Interviewer: The target is a cupin type-2 domain-containing protein from Gammaproteobacteria. Every structure and every effect on binding discussed here is computed, not measured.

Target sequence: MFNYTLYENLLEEIEIPRVGITSRPLYQGDKVRAVIFGFAENEEMTEHTASSPAIVQVLEGECIFTFDQEPRTMTPGSWAIMDAKMPHSIQATKPLKFLLHLLKDNQ

Starting nanobody sequence: QVQLVESGGGLVQAGGSLRLSCAASGFDFYKGARAWFRRAPGKEREFVAYIRLYDGRAEYTDSVKGRFTISRDHAKNTVSLQMNSLRPEDTAVYYCAKPYWIDGQPGYYWGQGTRVTVSA

Backbone model:
Amino acid sequence: MFNYTLYENLLEEIEIPRVGITSRPLYQGDKVRAVIFGFAENEEMTEHTASSPAIVQVLEGECIFTFDQEPRTMTPGSWAIMDAKMPHSIQATKPLKFLLHLLKDNQ
Amino acid sequence: QVQLVESGGGLVQAGGSLRLSCAASGFDFYKGARAWFRRAPGKEREFVAYIRLYDGRAEYTDSVKGRFTISRDHAKNTVSLQMNSLRPEDTAVYYCAKPYWIDGQPGYYWGQGTRVTVSA
């Protein structure tokens, strides 16, 4: 038997808070975890690393995403993949909806 | 390692004031945010106040608006909670907290807490 999970509009799955950062898990599987984030304007997820390679996308708004000390402006339609353990930070320059996929190693 | 140390708790009569302080170490004080939570006897921990460290933008739970003020002091590397017009229902252990994310999962680093008792 085959299954699927569908979100018809990801923008509806999270509300941007008045202040701070909020998140909502969208999917948890053996190979992939998906999380959507809402950042109020000027909020920052300070420098950190992920244990897995990650795909990052901006769905709404704008941020400066710093990839290992290289700042990049990301806007709706921006997409990136980064290696596991790459240091990175995200600062919302506009109210931001941001999508994360972690690519888990099942070996 | 992140460490958060609260101080300033004590016993105070209703209508009185108290100022809590949270000293932080092990991270860049100018970045991220801090929050205060409290846990009353027999209740779950609840959000009280939030401050963004970069610009001082603050947010409060409805029951403390107008009575409590969260602030930051970059020179002392501290965040404070000024509590005025205290009521017996403000009696709780107050915790300083720092939000963090690991692999998309939210969490908090917690201090040890400081007890506030408001007598009638």
């Amino acid at each position: 038997m085959f299954n699927y999970t569908l979100y018809e509009n990801l923008l509806e799955e999270i509300e941007i808070p008045r202040v701070g950062i909020t998140s909502r898990p969208l999917y948890q599987g053996d190979k992939v975890r998906a999380v959507i984030f809402g950042f109020a304007e000027n909020e920052e997820m300070t420098e950190h690393t992920a244990s897995s390679p990650a795909i990052v996308q901006v769905l709404e708004g704008e941020c400066i995403f710093t990839f290992d000390q290289e700042p990049r402006t990301m806007t709706p339609g921006s997409w990136a993949i980064m290696d596991a353990k790459m240091p990175h930070s995200i600062q919302a320059t506009k109210p931001l909806k941001f999508l994360l996929h972690l690519l888990k190693d099942n070996q | 390692q992140v460490q958060l140390v609260e101080s300033g708790g004590g016993l105070v009569q209703a209508g009185g004031s108290l100022r809590l302080s949270c000293a932080a170490s092990g991270f860049d004080f100018y970045k991220g945010a801090r929050a205060w939570f409290r846990r009353a006897p027999g209740k779950e921990r609840e959000f009280v106040a939030y401050i963004r460290l970069y610009d001082g933008r603050a947010e409060y739970t409805d029951s403390v608006k107008g009575r409590f003020t969260i602030s930051r002091d970059h020179a002392k590397n501290t965040v404070s909670l000024q509590m005025n017009s205290l009521r017996p229902e403000d009696t709780a252990v107050y915790y300083c907290a720092k939000p963090y994310w690991i692999d998309g999962q939210p969490g908090y680093y917690w201090g040890q807490g400081t007890r506030v008792t408001v007598s009638a």

Numbering sequentially along each chain, what does G104L in the nanobody's CDR3 do?

Designer: It is expected to reduce affinity, so the starting design remains the incumbent, our best so far. Binder Gly104 only grazes target Ser23, Val35, Phe37 and Leu100. Leucine might seem suited to such mostly nonpolar neighbours, but the variant cannot be placed reliably on the target, so the contacts leave the loss unexplained.

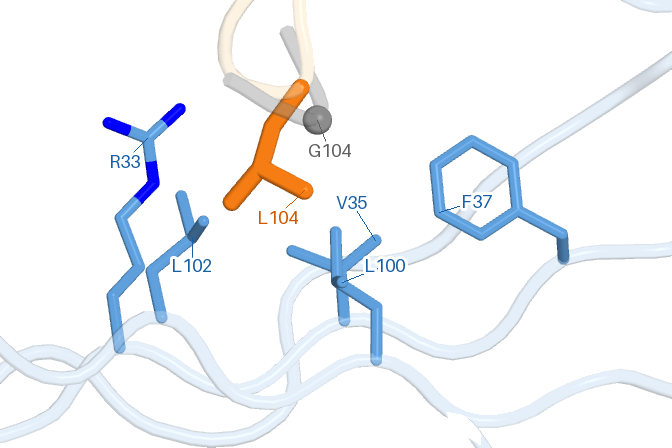
G104L near target Arg33, Val35, Phe37, Leu100 and Leu102, with the old side chain gray, the new one orange and target residues blue. The close-ups each come from a single predicted structure, whose polar contacts are dashed; the description keeps to bonds found in a majority of the models.

Interviewer: What about R57P in CDR2 together with G104F?

Designer: Predicted affinity rises, and both substitutions carry forward. Binder Phe104 fills a largely hydrophobic pocket formed by target Phe37, Met45, Ala50, Ala54, Met82, His88, Phe98, Leu100 and Leu102, and its backbone hydrogen-bonds to target His48. Its neighbours adjust: binder Trp101 exchanges target Phe37 for His48, while binder Asp103 leaves target Leu102 and gains a backbone hydrogen bond with Thr49. Binder position 57 just brushes target Val19 either way. Burying the aromatic ring is the likely benefit, though this pair does not isolate it.

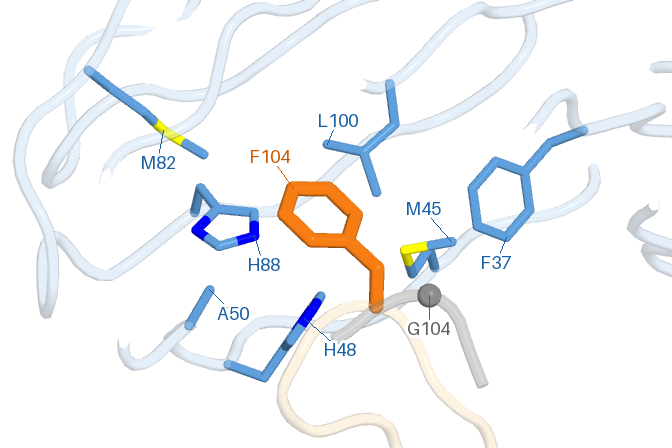
G104F among target Phe37, Met45, His48, Ala50, Met82, His88 and Leu100.

Interviewer: How does R52P in CDR2 fare?

Designer: It is a far poorer predicted binder and is dropped. Binder Arg52 forms a salt bridge with target Glu43, hydrogen-bonds to the backbone of Glu41 and lies against Asn42 and Glu43. The proline variant has no dependable binding geometry. Proline offers neither charge nor hydrogen-bond donors to this acidic stretch, and it may also distort the loop.

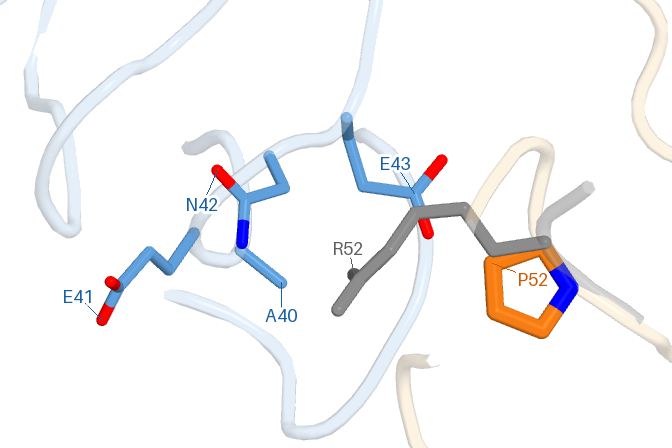
R52P beside target Ala40, Glu41, Asn42 and Glu43.

Interviewer: Suppose Y50V in CDR2 is combined with I102T and D103E in CDR3?

Designer: Predicted affinity falls sharply, and the incumbent stays. Binder Tyr50 rests on target Val19 and Gly20 and hydrogen-bonds to Glu43. Binder Ile102 skims target His48 and Thr49, while binder Asp103 hydrogen-bonds with target Thr49 and Ser51. The variant's contacts are uncertain. Valine lacks tyrosine's reach and hydroxyl, and glutamate may be too long for aspartate's bonds, but the blame cannot be divided.

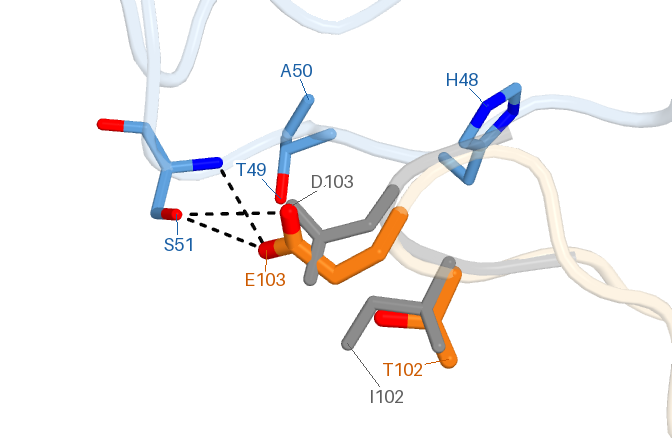
D103E and I102T alongside target His48, Thr49, Ala50 and Ser51.

Interviewer: And R52S and D55E in CDR2, with F104L?

Designer: That variant is strongly disfavored by the calculation and is set aside. It alters the binder's Arg52 salt bridge, its Asp55 hydrogen bond to target Asn42 and its pocket-filling Phe104 all at once, and no trustworthy complex emerges. Serine is short and uncharged, and leucine probably fits the pocket less well than a flat ring, but any of the three substitutions could contribute.

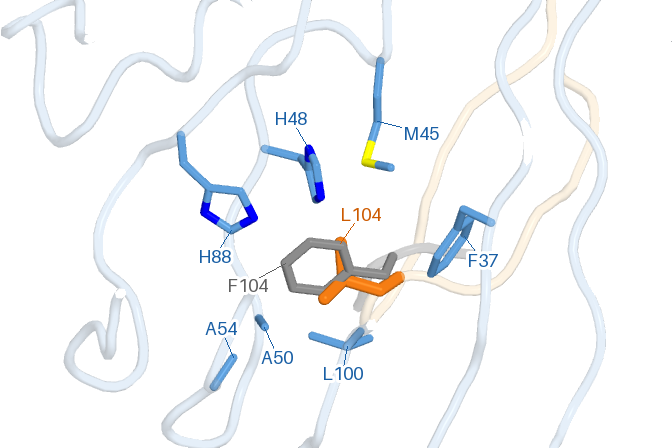
F104L surrounded by target Phe37, Met45, His48, Ala50, Ala54, His88 and Leu100.

Interviewer: What happens with E59G in CDR2?

Designer: Predicted affinity falls, so glutamate stays. In the incumbent, Glu59 pairs with the positive charge of target Arg18 and leans on Val19. Where the variant would sit is unclear, but glycine has no side chain for either job, and its flexibility may add a further cost.

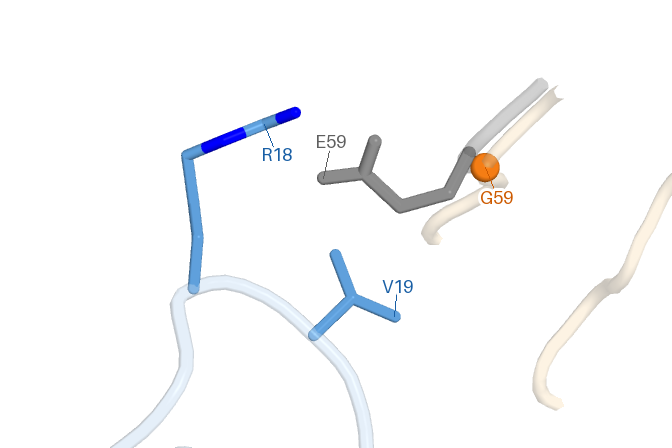
E59G next to target Arg18 and Val19.

Interviewer: What does D55Q do on its own?

Designer: It is expected to reduce affinity greatly, and aspartate is retained. Binder Asp55 hydrogen-bonds to target Asn42, whereas the glutamine variant finds no convincing placement. Glutamine can also form hydrogen bonds, so I infer that aspartate's shorter reach, its negative charge or both matter here.

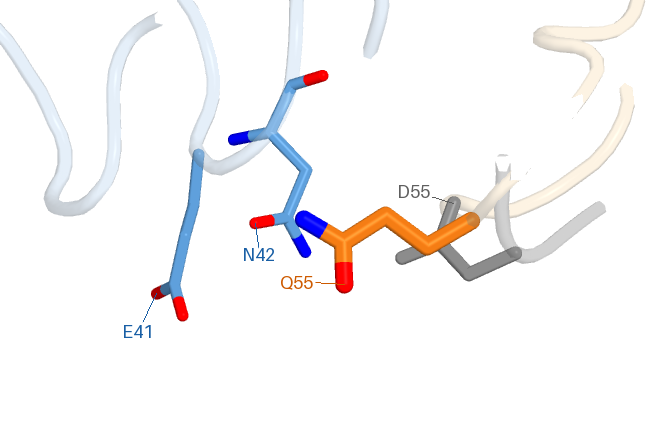
D55Q laid onto the incumbent's pose, near target Glu41 and Asn42.

Interviewer: How about Q105W in CDR3?

Designer: Predicted affinity is essentially unchanged, and the incumbent keeps glutamine. Binder Gln105 has only a glancing contact with target Arg33, and tryptophan makes no lasting contact at all. A large ring seems to add little when it has no surface to settle against.

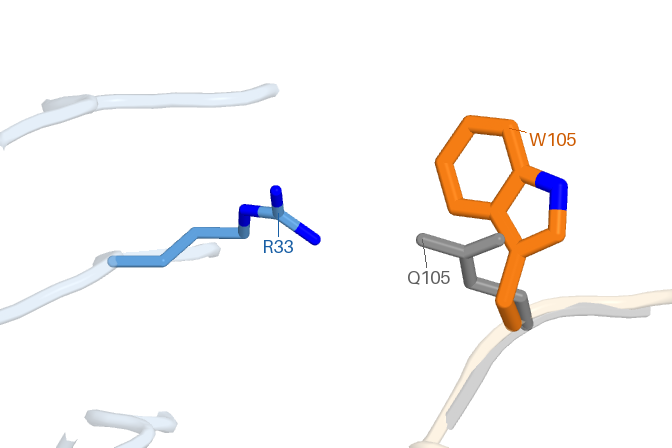
Q105W with target Arg33.

Interviewer: What is the result of R34M in CDR1?

Designer: This is a far better predicted binder, and it becomes the incumbent. Neither arginine nor methionine here holds a steady contact with the target, although binder Tyr50 now packs against target Glu43. That alone hardly explains so large a gain. Methionine may fit the nanobody's own structure better than a charged arginine and so support the binding loops, but that is an inference.

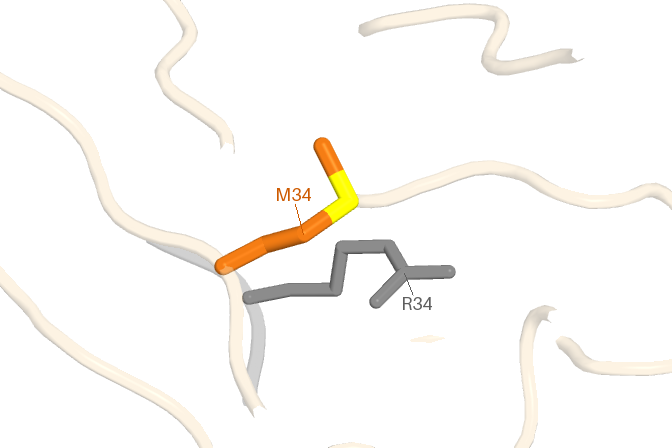
R34M in the nanobody, with no target residue close enough to be drawn.

Interviewer: Returning to binder position 57, what about P57A?

Designer: The calculation favors it, and alanine carries forward. In the incumbent, Pro57 has no persistent target contact, and Ala57 only brushes target Val19. The contacts say little, so the gain may come from freeing the CDR2 backbone of proline's constraint.

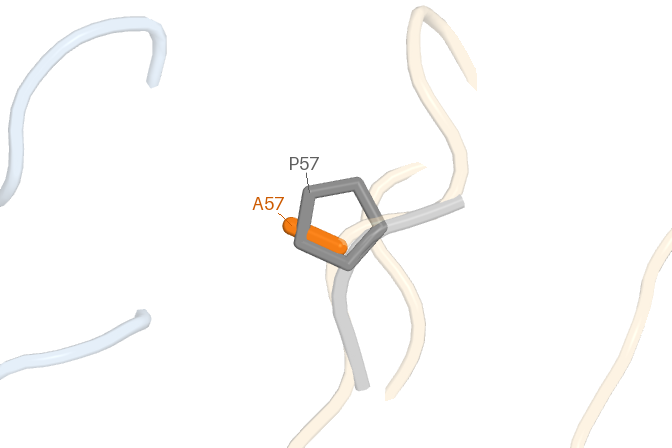
P57A in the nanobody, with no target residue near enough to show.

Interviewer: And A57W in CDR2 paired with W101I in CDR3?

Designer: Predicted affinity falls steeply, so neither is kept. Binder Trp101 spreads across target Ile21, Met45 and His48, while binder Ala57 sits at the edge of target Val19. The variant's arrangement on the target is unresolved. Isoleucine may be too small to cover the tryptophan's patch, or a bulky ring may crowd position 57, and the pair cannot distinguish these possibilities.

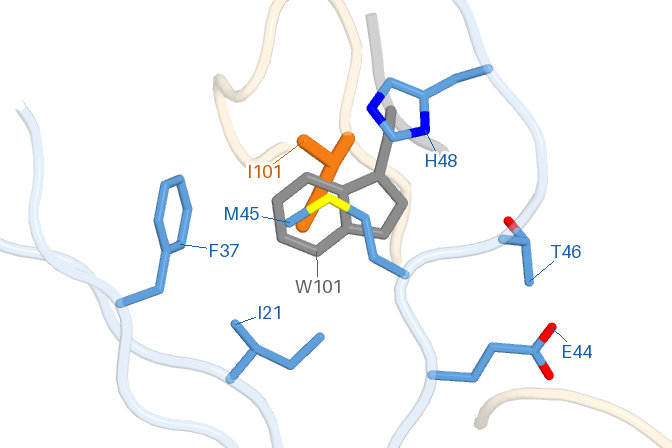
W101I facing target Ile21, Phe37, Glu44, Met45, Thr46 and His48.

Interviewer: What does Y54R in CDR2 do?

Designer: It is expected to enhance affinity and joins the incumbent. Binder Tyr54 has no regular partner on the target, while Arg54 just reaches target Gln91. A flexible, charged side chain may suit this polar rim better than an aromatic one, though so light a contact is a thin explanation.

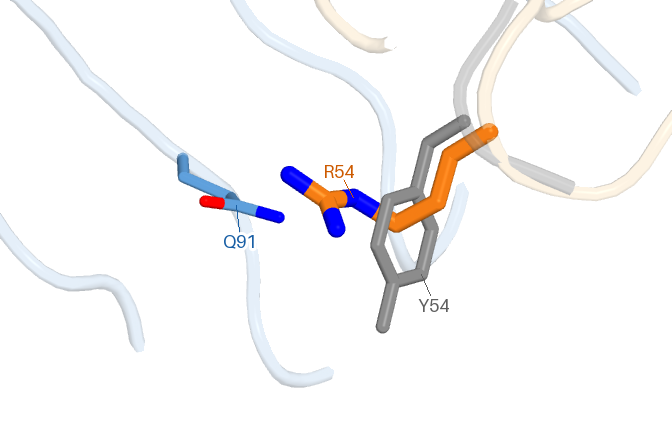
Y54R near target Gln91.

Interviewer: How do P99I, Y100R and I102E fare together in CDR3?

Designer: They give a better predicted binder, and all three carry forward. Binder Ile99 lightly meets target Thr46, which proline does not. Binder position 100 has no stable target contact before or after, and Glu102 skims target His48 and Thr49 much as isoleucine does. Binder Phe104 also adds target Ile90 to its pocket contacts. The loop may seat the ring better, but no single substitution can take the credit.

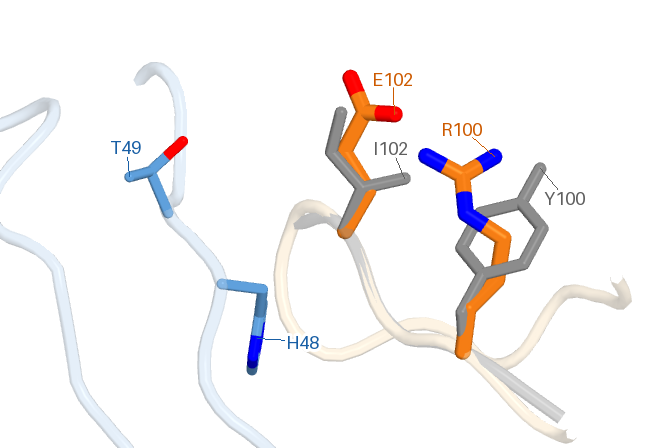
I102E and Y100R with target His48 and Thr49.

Interviewer: What about A57K in CDR2?

Designer: It is disfavored by the calculation, so alanine stays. Binder Lys57 lies more fully against target Val19 than alanine does, but it also brings a positive charge close to target Arg18. That repulsion plausibly outweighs the extra packing.

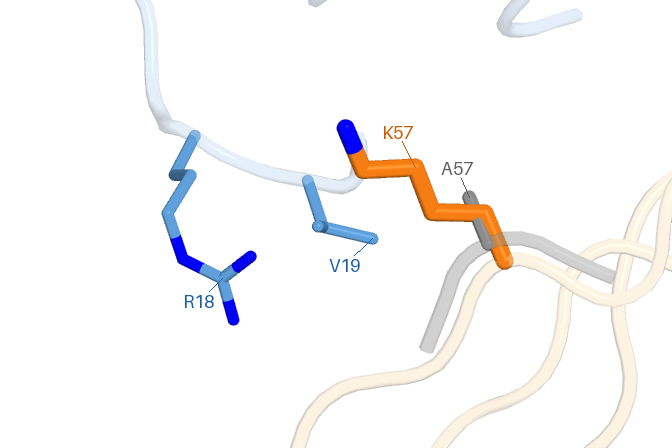
A57K beside target Arg18 and Val19.

Interviewer: And the CDR3 combination of I99V, W101Y and E102R?

Designer: Predicted affinity stays about level, and the incumbent stands. Binder Tyr101 keeps tryptophan's contacts with target Met45 and His48 but loses Ile21. Binder Val99 and Arg102 retain the faint contacts of the residues they replace. Elsewhere, binder Ala57 settles against target Val19, and binder Phe104 gains target Phe65. This suggests that binder position 101 accepts another aromatic ring and 102 either charge, although opposing effects could be cancelling.

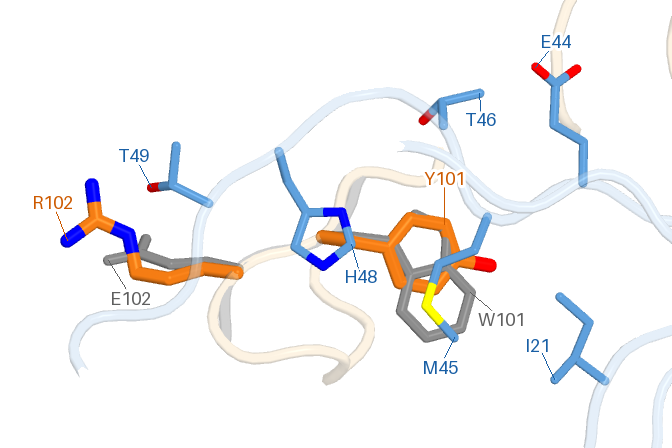
W101Y and E102R near target Ile21, Glu44, Met45, Thr46, His48 and Thr49.

Interviewer: What comes of R52H in CDR2 with W101V and D103T in CDR3?

Designer: The result is a much poorer predicted binder, and none of them is adopted. The modelled complex is too uncertain to show new contacts. Histidine is shorter than binder Arg52 and mostly neutral, so it probably loses the salt bridge to target Glu43. Valine lacks the broad face of binder Trp101, and threonine may not reproduce the bonds from binder Asp103 to target Ser51. Their separate costs are unknown.

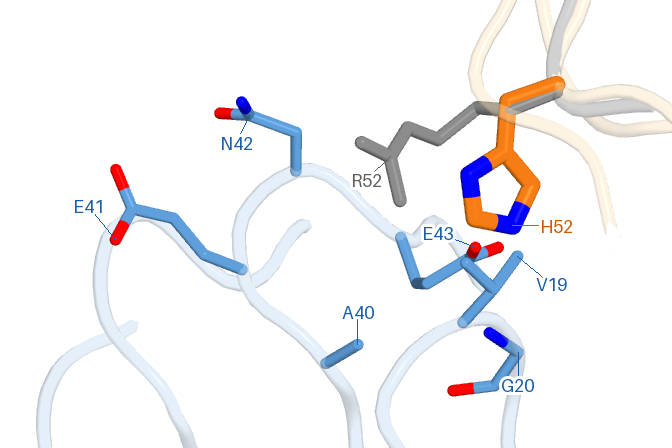
R52H laid onto the incumbent's pose, with target Val19, Gly20, Ala40, Glu41, Asn42 and Glu43.

Interviewer: Which design ranks highest overall?

Designer: The one carrying R34M, Y54R, R57A, P99I, Y100R, I102E and G104F relative to the start. Its predicted affinity is far higher than the starting design's, and its interface is modelled with confidence.

Final sequence: QVQLVESGGGLVQAGGSLRLSCAASGFDFYKGAMAWFRRAPGKEREFVAYIRLRDGAAEYTDSVKGRFTISRDHAKNTVSLQMNSLRPEDTAVYYCAKIRWEDFQPGYYWGQGTRVTVSA

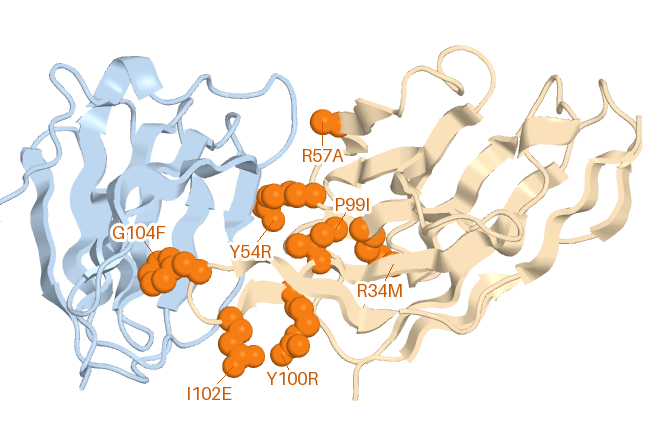
The whole final complex, with the target pale blue, the binder pale orange and the side chains that differ from the start as orange spheres.

Interviewer: So what does this target want from a binder?

Designer: In CDR3, the predictions favor phenylalanine at binder position 104 to fill the target's hydrophobic pocket. Beside it, they favor an aromatic side chain at 101, over target Met45 and His48, and aspartate at 103, hydrogen-bonded to target Thr49 and Ser51.

In CDR2, they favor matched polar partners: binder Tyr50 and Arg52 for target Glu43, binder Asp55 for target Asn42, and binder Glu59 for target Arg18. In the final complex, the backbone of binder Ala58 also bonds to target Arg18, and binder Lys31 in CDR1 rests against target Glu44. Binder positions with little or no target contact count too, with methionine preferred at 34, arginine at 54 and alanine at 57.

The predictions argue against leucine at binder position 104, lysine at 57 near target Arg18, and giving up the charged side chains at binder positions 52, 55 and 59. They also disfavor small branched residues in place of the binder's rings at 50 and 101, and replacing its Asp103, though that evidence comes only from combined substitutions.